# Reading a Two-Helix Binder Against an ATP/GTP-Binding Protein

The surface to cover is a strip of β-strand flanked by loops. It offers greasy side chains, two arginines that can pair with acids, and a proline-rich loop. It belongs to an ATP/GTP-binding protein from Actinomycetes, and the sequence shown may be one domain of it. The binder is a 70-residue minibinder that lays two helices on this strip.

Target sequence: MGGDGCYYKPTKRPAGRKQPKGRGGWYERVCTNSGNGWNTQFGGPQWIPGNPPKKIELSPQELAAIAVEQLAIPAPRVVMNPRAVTLVGVPVWWWVTAWAPVSKTASAGGVRVTATASPVRVVWSSSDGAQITCTGPGTPWRAGTDPTAASPDCGHTFTRSSATQPGRRFTVTATMVWQVRWRGAGHSGTVNDLSTSDSTRIRVLESQAINTS

Starting binder sequence: SNYSPKVRRIIAQLDELLVLANLVRQLLAHYGKRMGSAANRAIYRQLQRLLRATEREIRRVRRELRRELQ

Folding the sequences together gives this model.
């Protein structure tokens, strides 16, 4: 495929023209930039000496790179309970809502390659110094749950107030780690893990701070 | 957003206070059923004070919001 949206298509020798000697073939220049959906041929058949130009075919690995680059991997949506404000000593439950694989397919010349990104863990970090790795999305809080119960799988209990932090809040960041695999054209492979992140802030209060407001 | 930055900050402040009040009410219900220890009774009293302070602050912030929305 040339850079101008045109290519050379093999065609038959034109009537009244002799076959040139040597290796070569008859071609027509065809362009696909028709406003009515028709291809436009330019200049009629012409002889191109030498080996015919090959179609530009991407390898499965090249198509995989395109598919991976076109993956729309979402940032996690950080969710916690309590949200926005809590107390020292109250277990906070953490979870994310975007825990599902995403895929993209790249195609060229009848070859298709699909890349799939799958979430494998979330690394939670908080500016109080905590870092916690959860191997799943976490458990959403349900109304009526005991407010002193820790999350069964993903959460944190703050041990000091956020009063000395910028904006008097800790920053909580969820970094979702995605394993990326591709498959197509009888091949498969993996690429380096990808990460997406989201952040939120939480105010953490102590009992002593309460008595002064 | 239909609101000015000042009004948005007041709405966010009110939201946080409502979340805190809800958390404190849940904790009061929890500890109110477990008053057999002196530690829990002390926690319960602290939570009562927090709830009252929080409710006062909610009323103040609601007045501020109402003035801004006029």
């Amino acid at each position: 495929m040339g850079g101008d949206g045109c290519y050379y298509k093999p065609t038959k020798r034109p009537a009244g023209r002799k076959q040139p000697k040597g290796r070569g073939g008859w071609y027509e220049r065809v362009c696909t930039n028709s406003g009515n959906g028709w291809n436009t041929q330019f200049g009629g058949p012409q002889w191109i000496p030498g080996n015919p130009p090959k179609k530009i075919e991407l390898s499965p690995q090249e198509l995989a790179a395109i598919a991976v680059e076109q993956l729309a991997i979402p940032a996690p949506r950080v969710v916690m309970n309590p949200r926005a404000v809590t107390l020292v000593g109250v277990p906070v439950w953490w979870w994310v809502t975007a825990w599902a694989p995403v895929s993209k397919t790249a195609s060229a010349g009848g070859v298709r390659v699909t890349a799939t990104a799958s979430p494998v863990r979330v690394v939670w970090s908080s500016s109080d110094g905590a870092q916690i790795t959860c191997t799943g999305p976490g458990t959403p809080w349900r109304a009526g749950t005991d407010p002193t119960a820790a999350s069964p799988d993903c959460g944190h209990t703050f041990t000091r107030s956020s009063a000395t932090q910028p904006g008097r809040r800790f920053t909580v960041t969820a970094t979702m780690v995605w394993q990326v695999r591709w498959r197509g054209a009888g091949h498969s492979g993996t690429v380096n893990d990808l990460s997406t992140s989201d952040s939120t802030r939480i105010r953490v209060l102590e009992s002593q701070a309460i008595n002064t407001s | 957003s239909n609101y000015s930055p000042k009004v948005r900050r007041i709405i966010a402040q009110l939201d946080e206070l409502l979340v805190l009040a809800n958390l404190v009410r849940q904790l009061l219900a929890h500890y109110g059923k477990r008053m057999g220890s002196a530690a829990n009774r002390a926690i319960y009293r602290q939570l009562q004070r927090l709830l009252r302070a929080t409710e006062r602050e909610i009323r103040r912030v609601r007045r501020e919001l109402r003035r801004e929305l006029q």

In the starting model, helix 1 does most of the work. The binder's D15 and E16 form salt bridges with the target's R83 and R169. V19, L20 and L23 cover the strand around V85 and L87, while Q26, L27, H30 and Y31 reach the loop at D146, P147 and T148. From helix 2, Q46 hydrogen-bonds to S207 and L50 packs on L87 and I210.

All structures and binding effects here are computed from modelled interfaces; none is measured. Each design is built on the reference, meaning the best design so far.

## 1. L23E and L27R

Both swaps sit in helix 1. L23 nestles against the target's P82, T86 and L87, and L27 rests on P147. Predict the direction in which L23E plus L27R shifts affinity for the target.

Sharply downward; predicted affinity drops a long way, and the reference stays. The modelled complex no longer settles into a clear placement, so no new contacts can be read. Probably, charged side chains are a poor trade for leucines on a largely nonpolar patch.

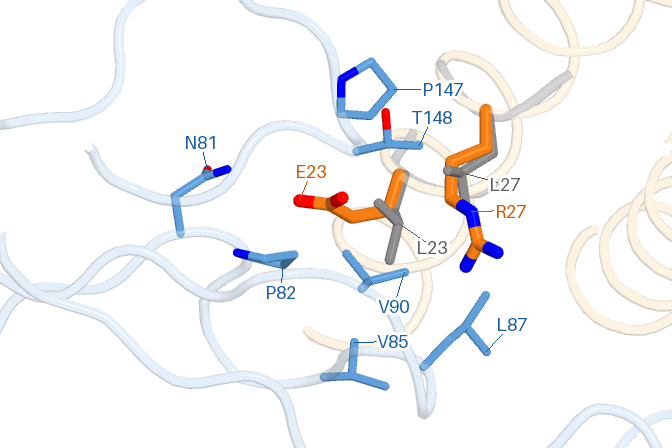
Close-up of L23E and L27R laid onto the earlier design's pose, with old side chains gray, new ones orange and target residues such as P82, L87 and P147 blue. Dashes in these pictures mark polar contacts in a single prediction; only those that persist from model to model count as bonds in the text.

## 2. Q26Y and L50M

Q26, in helix 1, packs on the target's P147. L50, in helix 2, packs on L87 and I210. Does the variant carrying Q26Y and L50M bind more tightly or more loosely than the reference?

More loosely, by prediction, so the reference stands. The model gives no trustworthy position for either new side chain. Tyrosine is much bulkier than glutamine and may not fit here, though L50M could share the blame.

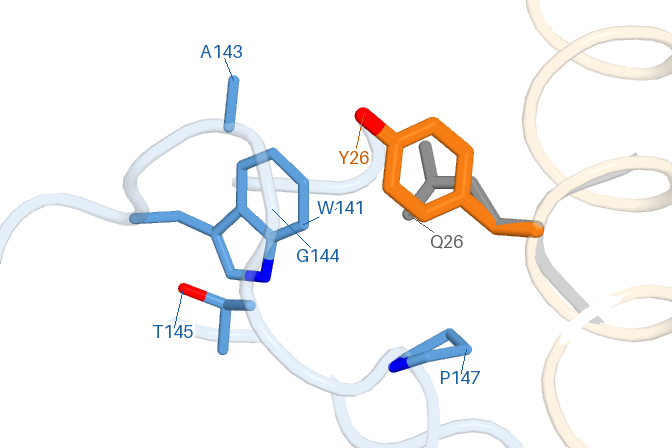
Close-up of Q26Y near target residues W141, T145 and P147.

## 3. Q26N and L47Y

Q26 returns, this time shortened, and still starts from its contact with the target's P147. L47, in helix 2, only grazes L87. Identify the impact of the pair on binding strength.

Predicted binding strength decreases greatly, and the reference is kept. The docked arrangement becomes uncertain. Asparagine keeps the polar group but is shorter, so it may reach P147 less well; L47Y adds bulk at the same time, and the two effects can't be separated.

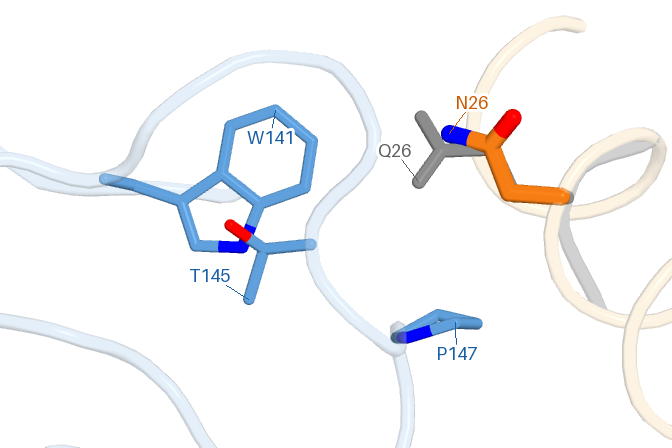
Close-up of Q26N near target residues W141, T145 and P147.

## 4. L20K, L27I and L47Y

In helix 1, L20 packs on the target's V85 and L87, and L27 on P147. In helix 2, L47 lightly touches L87. I'm deciding whether to order this triple variant: is it better or worse than the reference?

Much worse, according to the prediction; the reference is unchanged. No reliable arrangement emerges. A lysine facing V85 and L87 is a plausible problem, since its charge gains nothing from those nonpolar side chains.

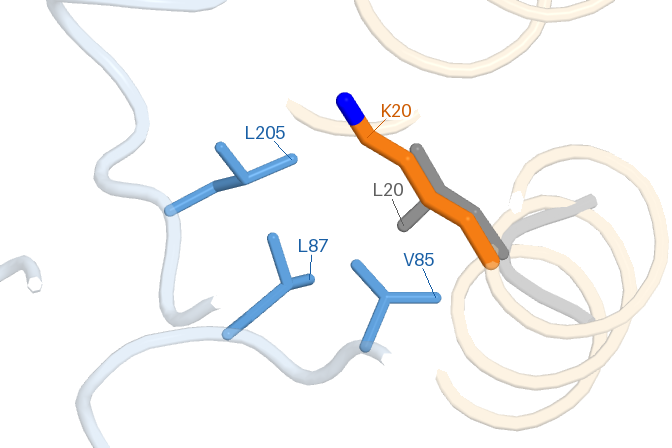
Close-up of L20K laid onto the earlier design's pose, near target residues V85, L87 and L205.

## 5. V7A, A53S and R56A

V7 lies early in helix 1; A53 and R56 lie in helix 2. None has a steady contact with the target. How would you characterise the impact of these three swaps on the bound state?

The bound state is predicted to be stabilised, and this design becomes the new reference. The three new residues still make no steady target contact, but Q46 now packs on the target's A209. That small change hardly explains the gain, and no single swap can claim it.

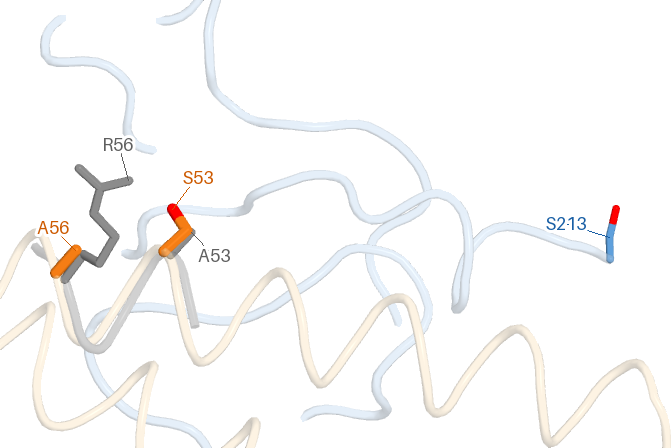
Close-up of A53S and R56A, with target residue S213 drawn.

## 6. E16N, L20I and L50Y

In the new reference, E16 pairs with the target's R169, L20 packs on V85, L87 and L205, and L50 packs on L87. Do E16N, L20I and L50Y together do anything to binding at all?

Yes, they weaken it considerably in the prediction, and the reference holds. The model can't place the altered binder with confidence. Asparagine has no negative charge to offer R169, which is a likely cost, but the other two swaps may matter as well.

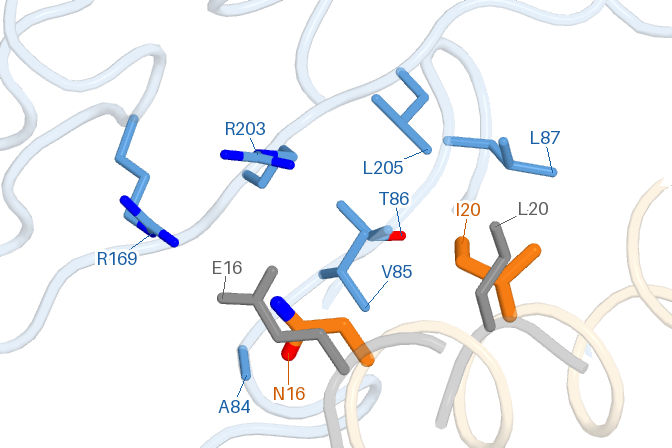
Close-up of L20I and E16N near target residues V85, L87, R169 and L205.

## 7. E16R and Q46N

E16 again starts from its salt bridge with the target's R169. Q46, in helix 2, packs on A209. Predict the direction in which this pair shifts affinity.

Downward, and by a large predicted margin; the reference remains. The binding arrangement is no longer clear. An arginine at position 16 would bring positive charge towards a positive R169, so repulsion is a reasonable suspicion.

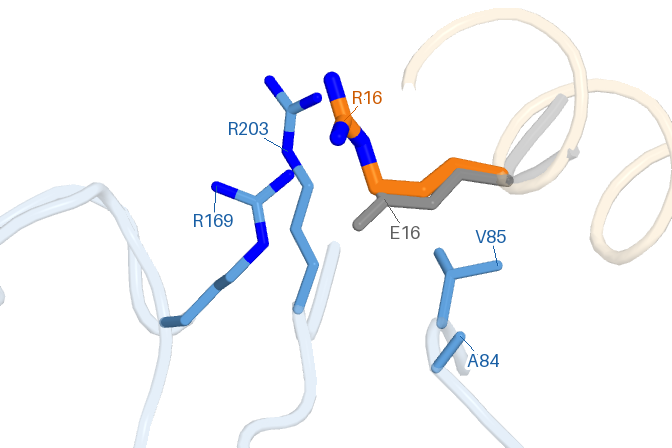
Close-up of E16R laid onto the earlier design's pose, near target residues V85, R169 and R203.

## 8. Q26L and L27K

These neighbours in helix 1 both pack on the target's P147. One turns greasy and the other turns charged. Would this variant bind more tightly or more loosely than the reference?

Far more loosely, the prediction says, so nothing is carried forward. The model offers no firm contacts for either residue. The lysine probably hurts, having swapped a nonpolar surface for a charge beside the proline.

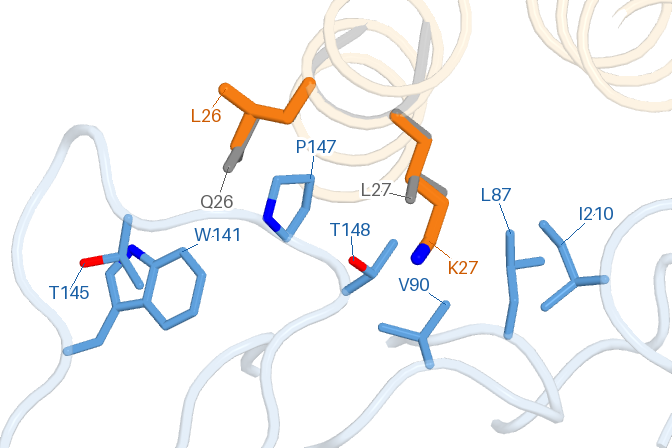
Close-up of L27K and Q26L laid onto the earlier design's pose, near target residues V90, W141, P147 and T148.

## 9. E16D and L47V

E16D keeps the negative charge facing the target's R169 but shortens the side chain. L47V trims a helix 2 residue that merely brushes I210. Identify the impact on binding strength.

Predicted binding strength falls heavily, and the reference stays put. No clear interface can be read from the model. Aspartate may be too short to hold R169 as glutamate does, although L47V changes alongside it.

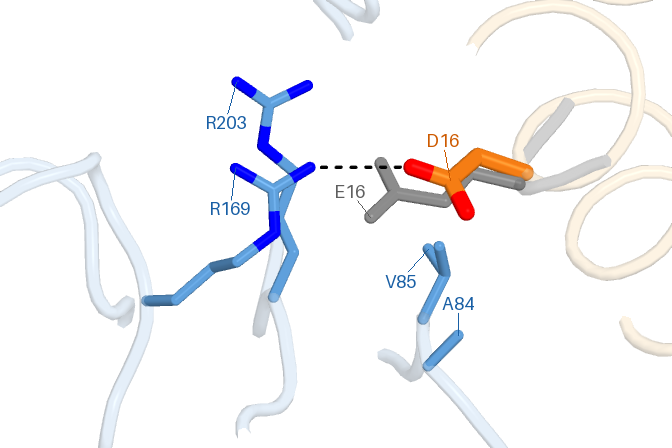
Close-up of E16D near target residues A84, V85, R169 and R203.

## 10. Q26D and L50Q

Q26 packs on the target's P147 and L50 on L87. Both swaps bring in polar or charged groups. Is the variant worth ordering, or is it worse than the reference?

It is much worse by prediction, and the reference is retained. The modelled partners lose their defined arrangement. Glutamine in place of leucine at position 50 likely gives up nonpolar contact with L87, while Q26D may add its own cost.

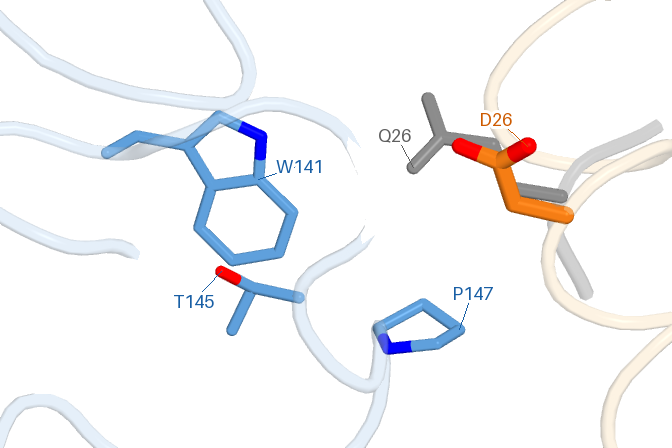
Close-up of Q26D near target residues W141, T145 and P147.

## 11. L20R and H30F

L20 packs on the target's V85, L87 and L205. H30, near the end of helix 1, hydrogen-bonds to D146 and packs on P147 and T148. How would these swaps affect the bound state?

It is predicted to be strongly destabilised; the reference is untouched. The new side chains can't be located reliably. Phenylalanine can't replace the side-chain hydrogen bond to D146, one likely loss, with L20R changing in the same design.

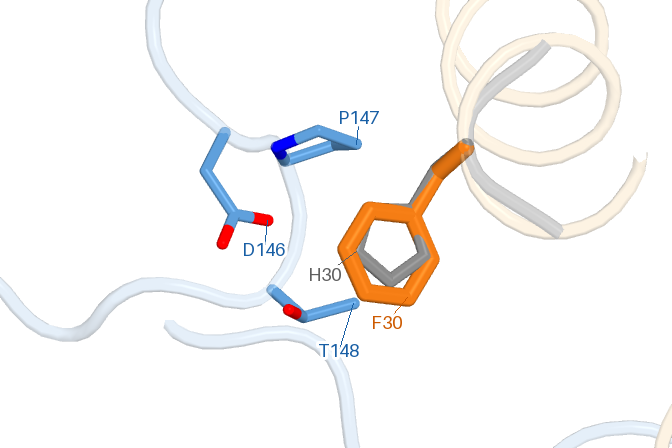
Close-up of H30F near target residues D146, P147 and T148.

## 12. A38K and I43K

Both swaps place lysines in helix 2. A38 has no steady target contact, while I43 packs on the target's A209. Does the pair do anything to binding?

Yes, it is predicted to strengthen it, and this design becomes the reference. Neither lysine keeps a steady target contact. Elsewhere, Q46 trades A209 for a hydrogen bond to S207, and L50 now packs on S207 too. The new hydrogen bond may help, but the credit can't be divided between the lysines.

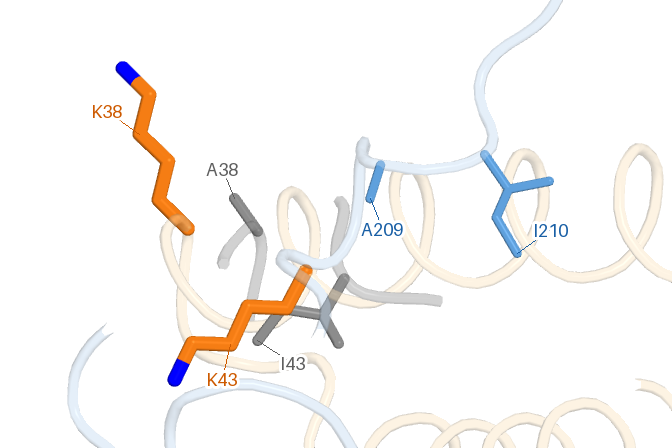
Close-up of I43K and A38K, with target residues A209 and I210 drawn.

## 13. V19T and H30Y

V19 packs on the target's R83 and V85. H30 hydrogen-bonds to D146 and packs on P147 and T148. Predict which way affinity moves.

Downward; affinity is expected to drop, and the reference stays. T19 keeps V85 but loses R83. Y30 touches D146, P147 and T148 without the hydrogen bond. E16 gains contact with V85, while L50 loses S207. The missing hydrogen bond is a fair suspect, though not an isolated one.

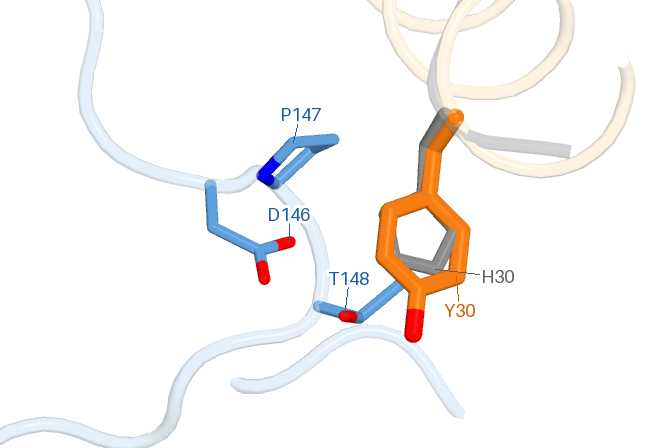
Close-up of H30Y near target residues D146, P147 and T148.

## 14. E16K and L23R

E16 forms its salt bridge with the target's R169, and L23 packs on P82, T86 and L87. Both positions now receive positive charge. Tighter or looser than the reference?

Much looser in the prediction, and the reference is kept. The model shows no settled interface. Lysine facing R169 puts like charges together, which probably contributes, as may the loss of leucine at position 23.

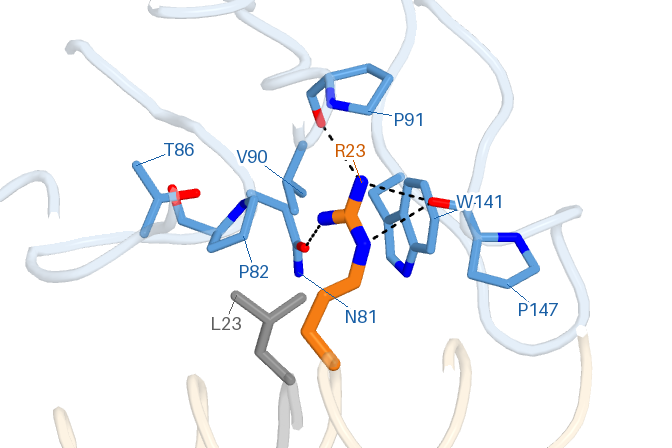
Close-up of L23R near target residues P82, T86, V90 and P147.

## 15. D15N and L23F

D15 pairs with the target's R83. L23 packs on P82, T86 and L87, and here becomes larger while staying nonpolar. What is the impact on binding strength?

A large predicted decrease; the reference doesn't change. The complex has no well-defined placement. Removing the charge at position 15 likely costs the salt bridge, and phenylalanine may be too large for leucine's place.

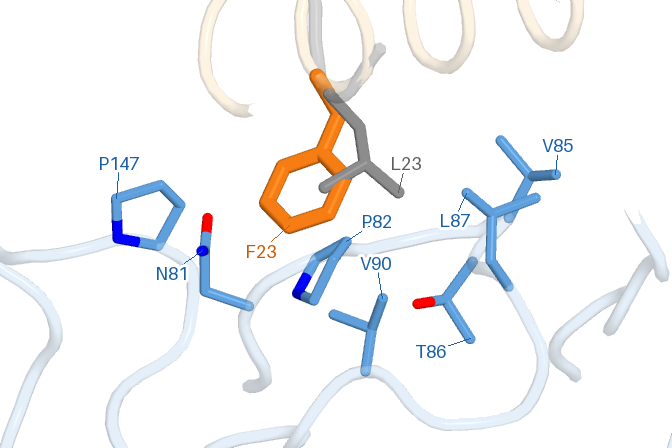
Close-up of L23F near target residues P82, V85, T86 and L87.

## 16. L23A and S53V

L23 is now cut down rather than enlarged, starting from the same contacts with the target's P82, T86 and L87. S53, in helix 2, packs on I210. Better or worse than the reference?

Worse by a wide predicted margin, so the reference survives. Neither new residue has a dependable contact. Alanine is probably too small to cover what leucine covers, though S53V is not ruled out as a contributor.

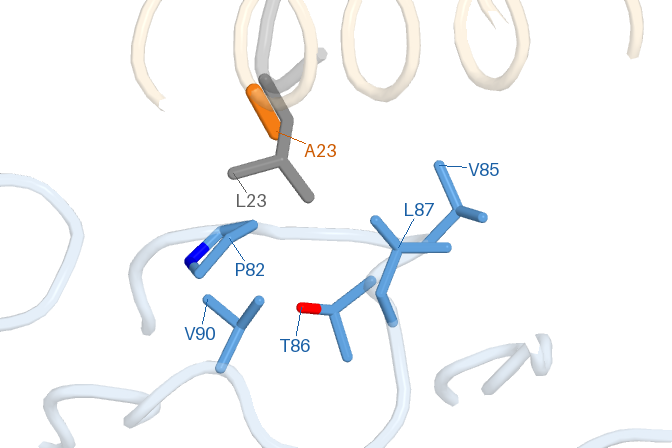
Close-up of L23A near target residues P82, V85, T86 and L87.

## 17. D15N, V19I and L27Y

All three are in helix 1. D15 pairs with the target's R83, V19 packs on R83 and V85, and L27 packs on V90 and P147. How does the bound state respond?

It is predicted to be strongly destabilised, and the reference stays. I19 keeps both contacts. Y27 keeps V90 and P147, adds T148, and its side chain hydrogen-bonds to the backbone of P147; L23 also reaches V90. Yet N15 only skims R83, H30 loses P147, and Q46 loses its bond to S207. The lost D15 charge may outweigh the gains.

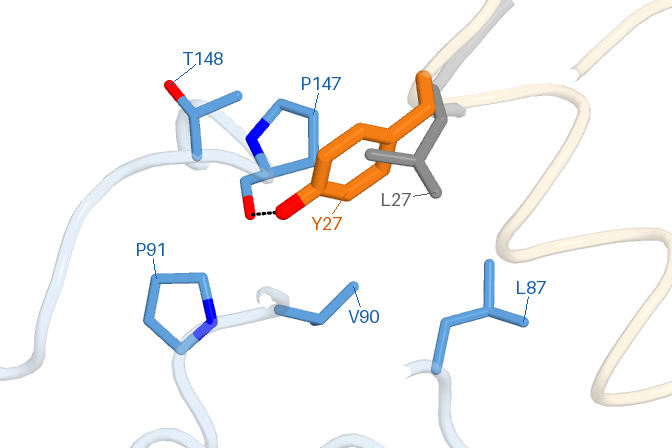
Close-up of L27Y near target residues V90, P91, P147 and T148.

## 18. I11M and R62K

I11 sits in helix 1 and R62 in helix 2, neither with a steady target contact. Do these swaps do anything to binding at all?

Yes, they are predicted to strengthen it greatly, and the design becomes the reference. M11 and K62 still make no steady target contact, so the interface offers no explanation, and the two effects can't be told apart.

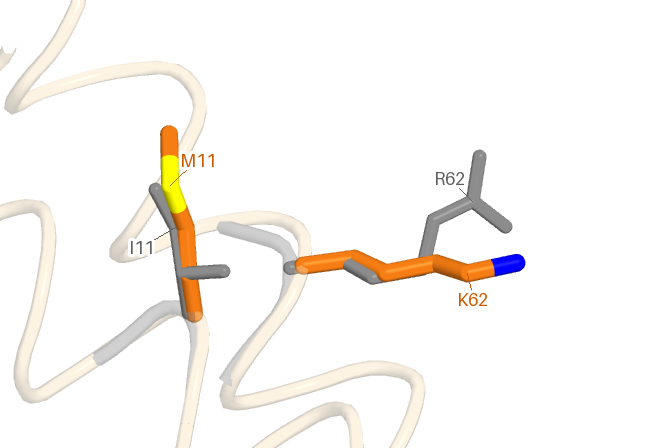
Close-up of I11M and R62K, with no target residue close enough to be drawn.

## The best design and what this target wants

The last design is the best overall, with predicted binding far stronger than the start. It carries V7A, I11M, A38K, I43K, A53S, R56A and R62K.

Final binder sequence: SNYSPKARRIMAQLDELLVLANLVRQLLAHYGKRMGSKANRAKYRQLQRLLRSTEAEIRRVKRELRRELQ

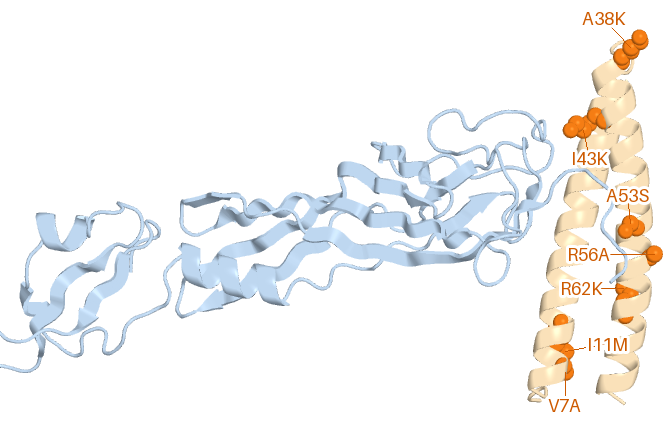
The whole final complex, with the target pale blue, the binder pale orange and the side chains that differ from the start shown as orange spheres.

The predictions favor an acid at binder position 15 for the target's R83, and specifically glutamate at 16 for R169: neutral, positive and shorter replacements at 16 all appear in weaker designs. They favor leucine at 20 and 23 against the strand around V85 and L87. At 23, charged, larger and smaller side chains all coincide with large losses.

Near P147, keep glutamine at 26 and leucine at 27; even L27Y, with its extra contacts, belongs to a weaker design. Histidine at 30 suits D146 and T148 through hydrogen bonds, which neither aromatic replacement supplies in a successful design. In helix 2, keep Q46 for S207 and L50 for L87, S207 and I210.

Avoid placing charge on the greasy strip or positive charge opposite R169. Every design changes several residues, so these lessons describe positions, not proven single causes. All the predicted gains come from swaps mostly outside the direct contacts, which makes those positions the more promising places to explore while the core interface is left alone.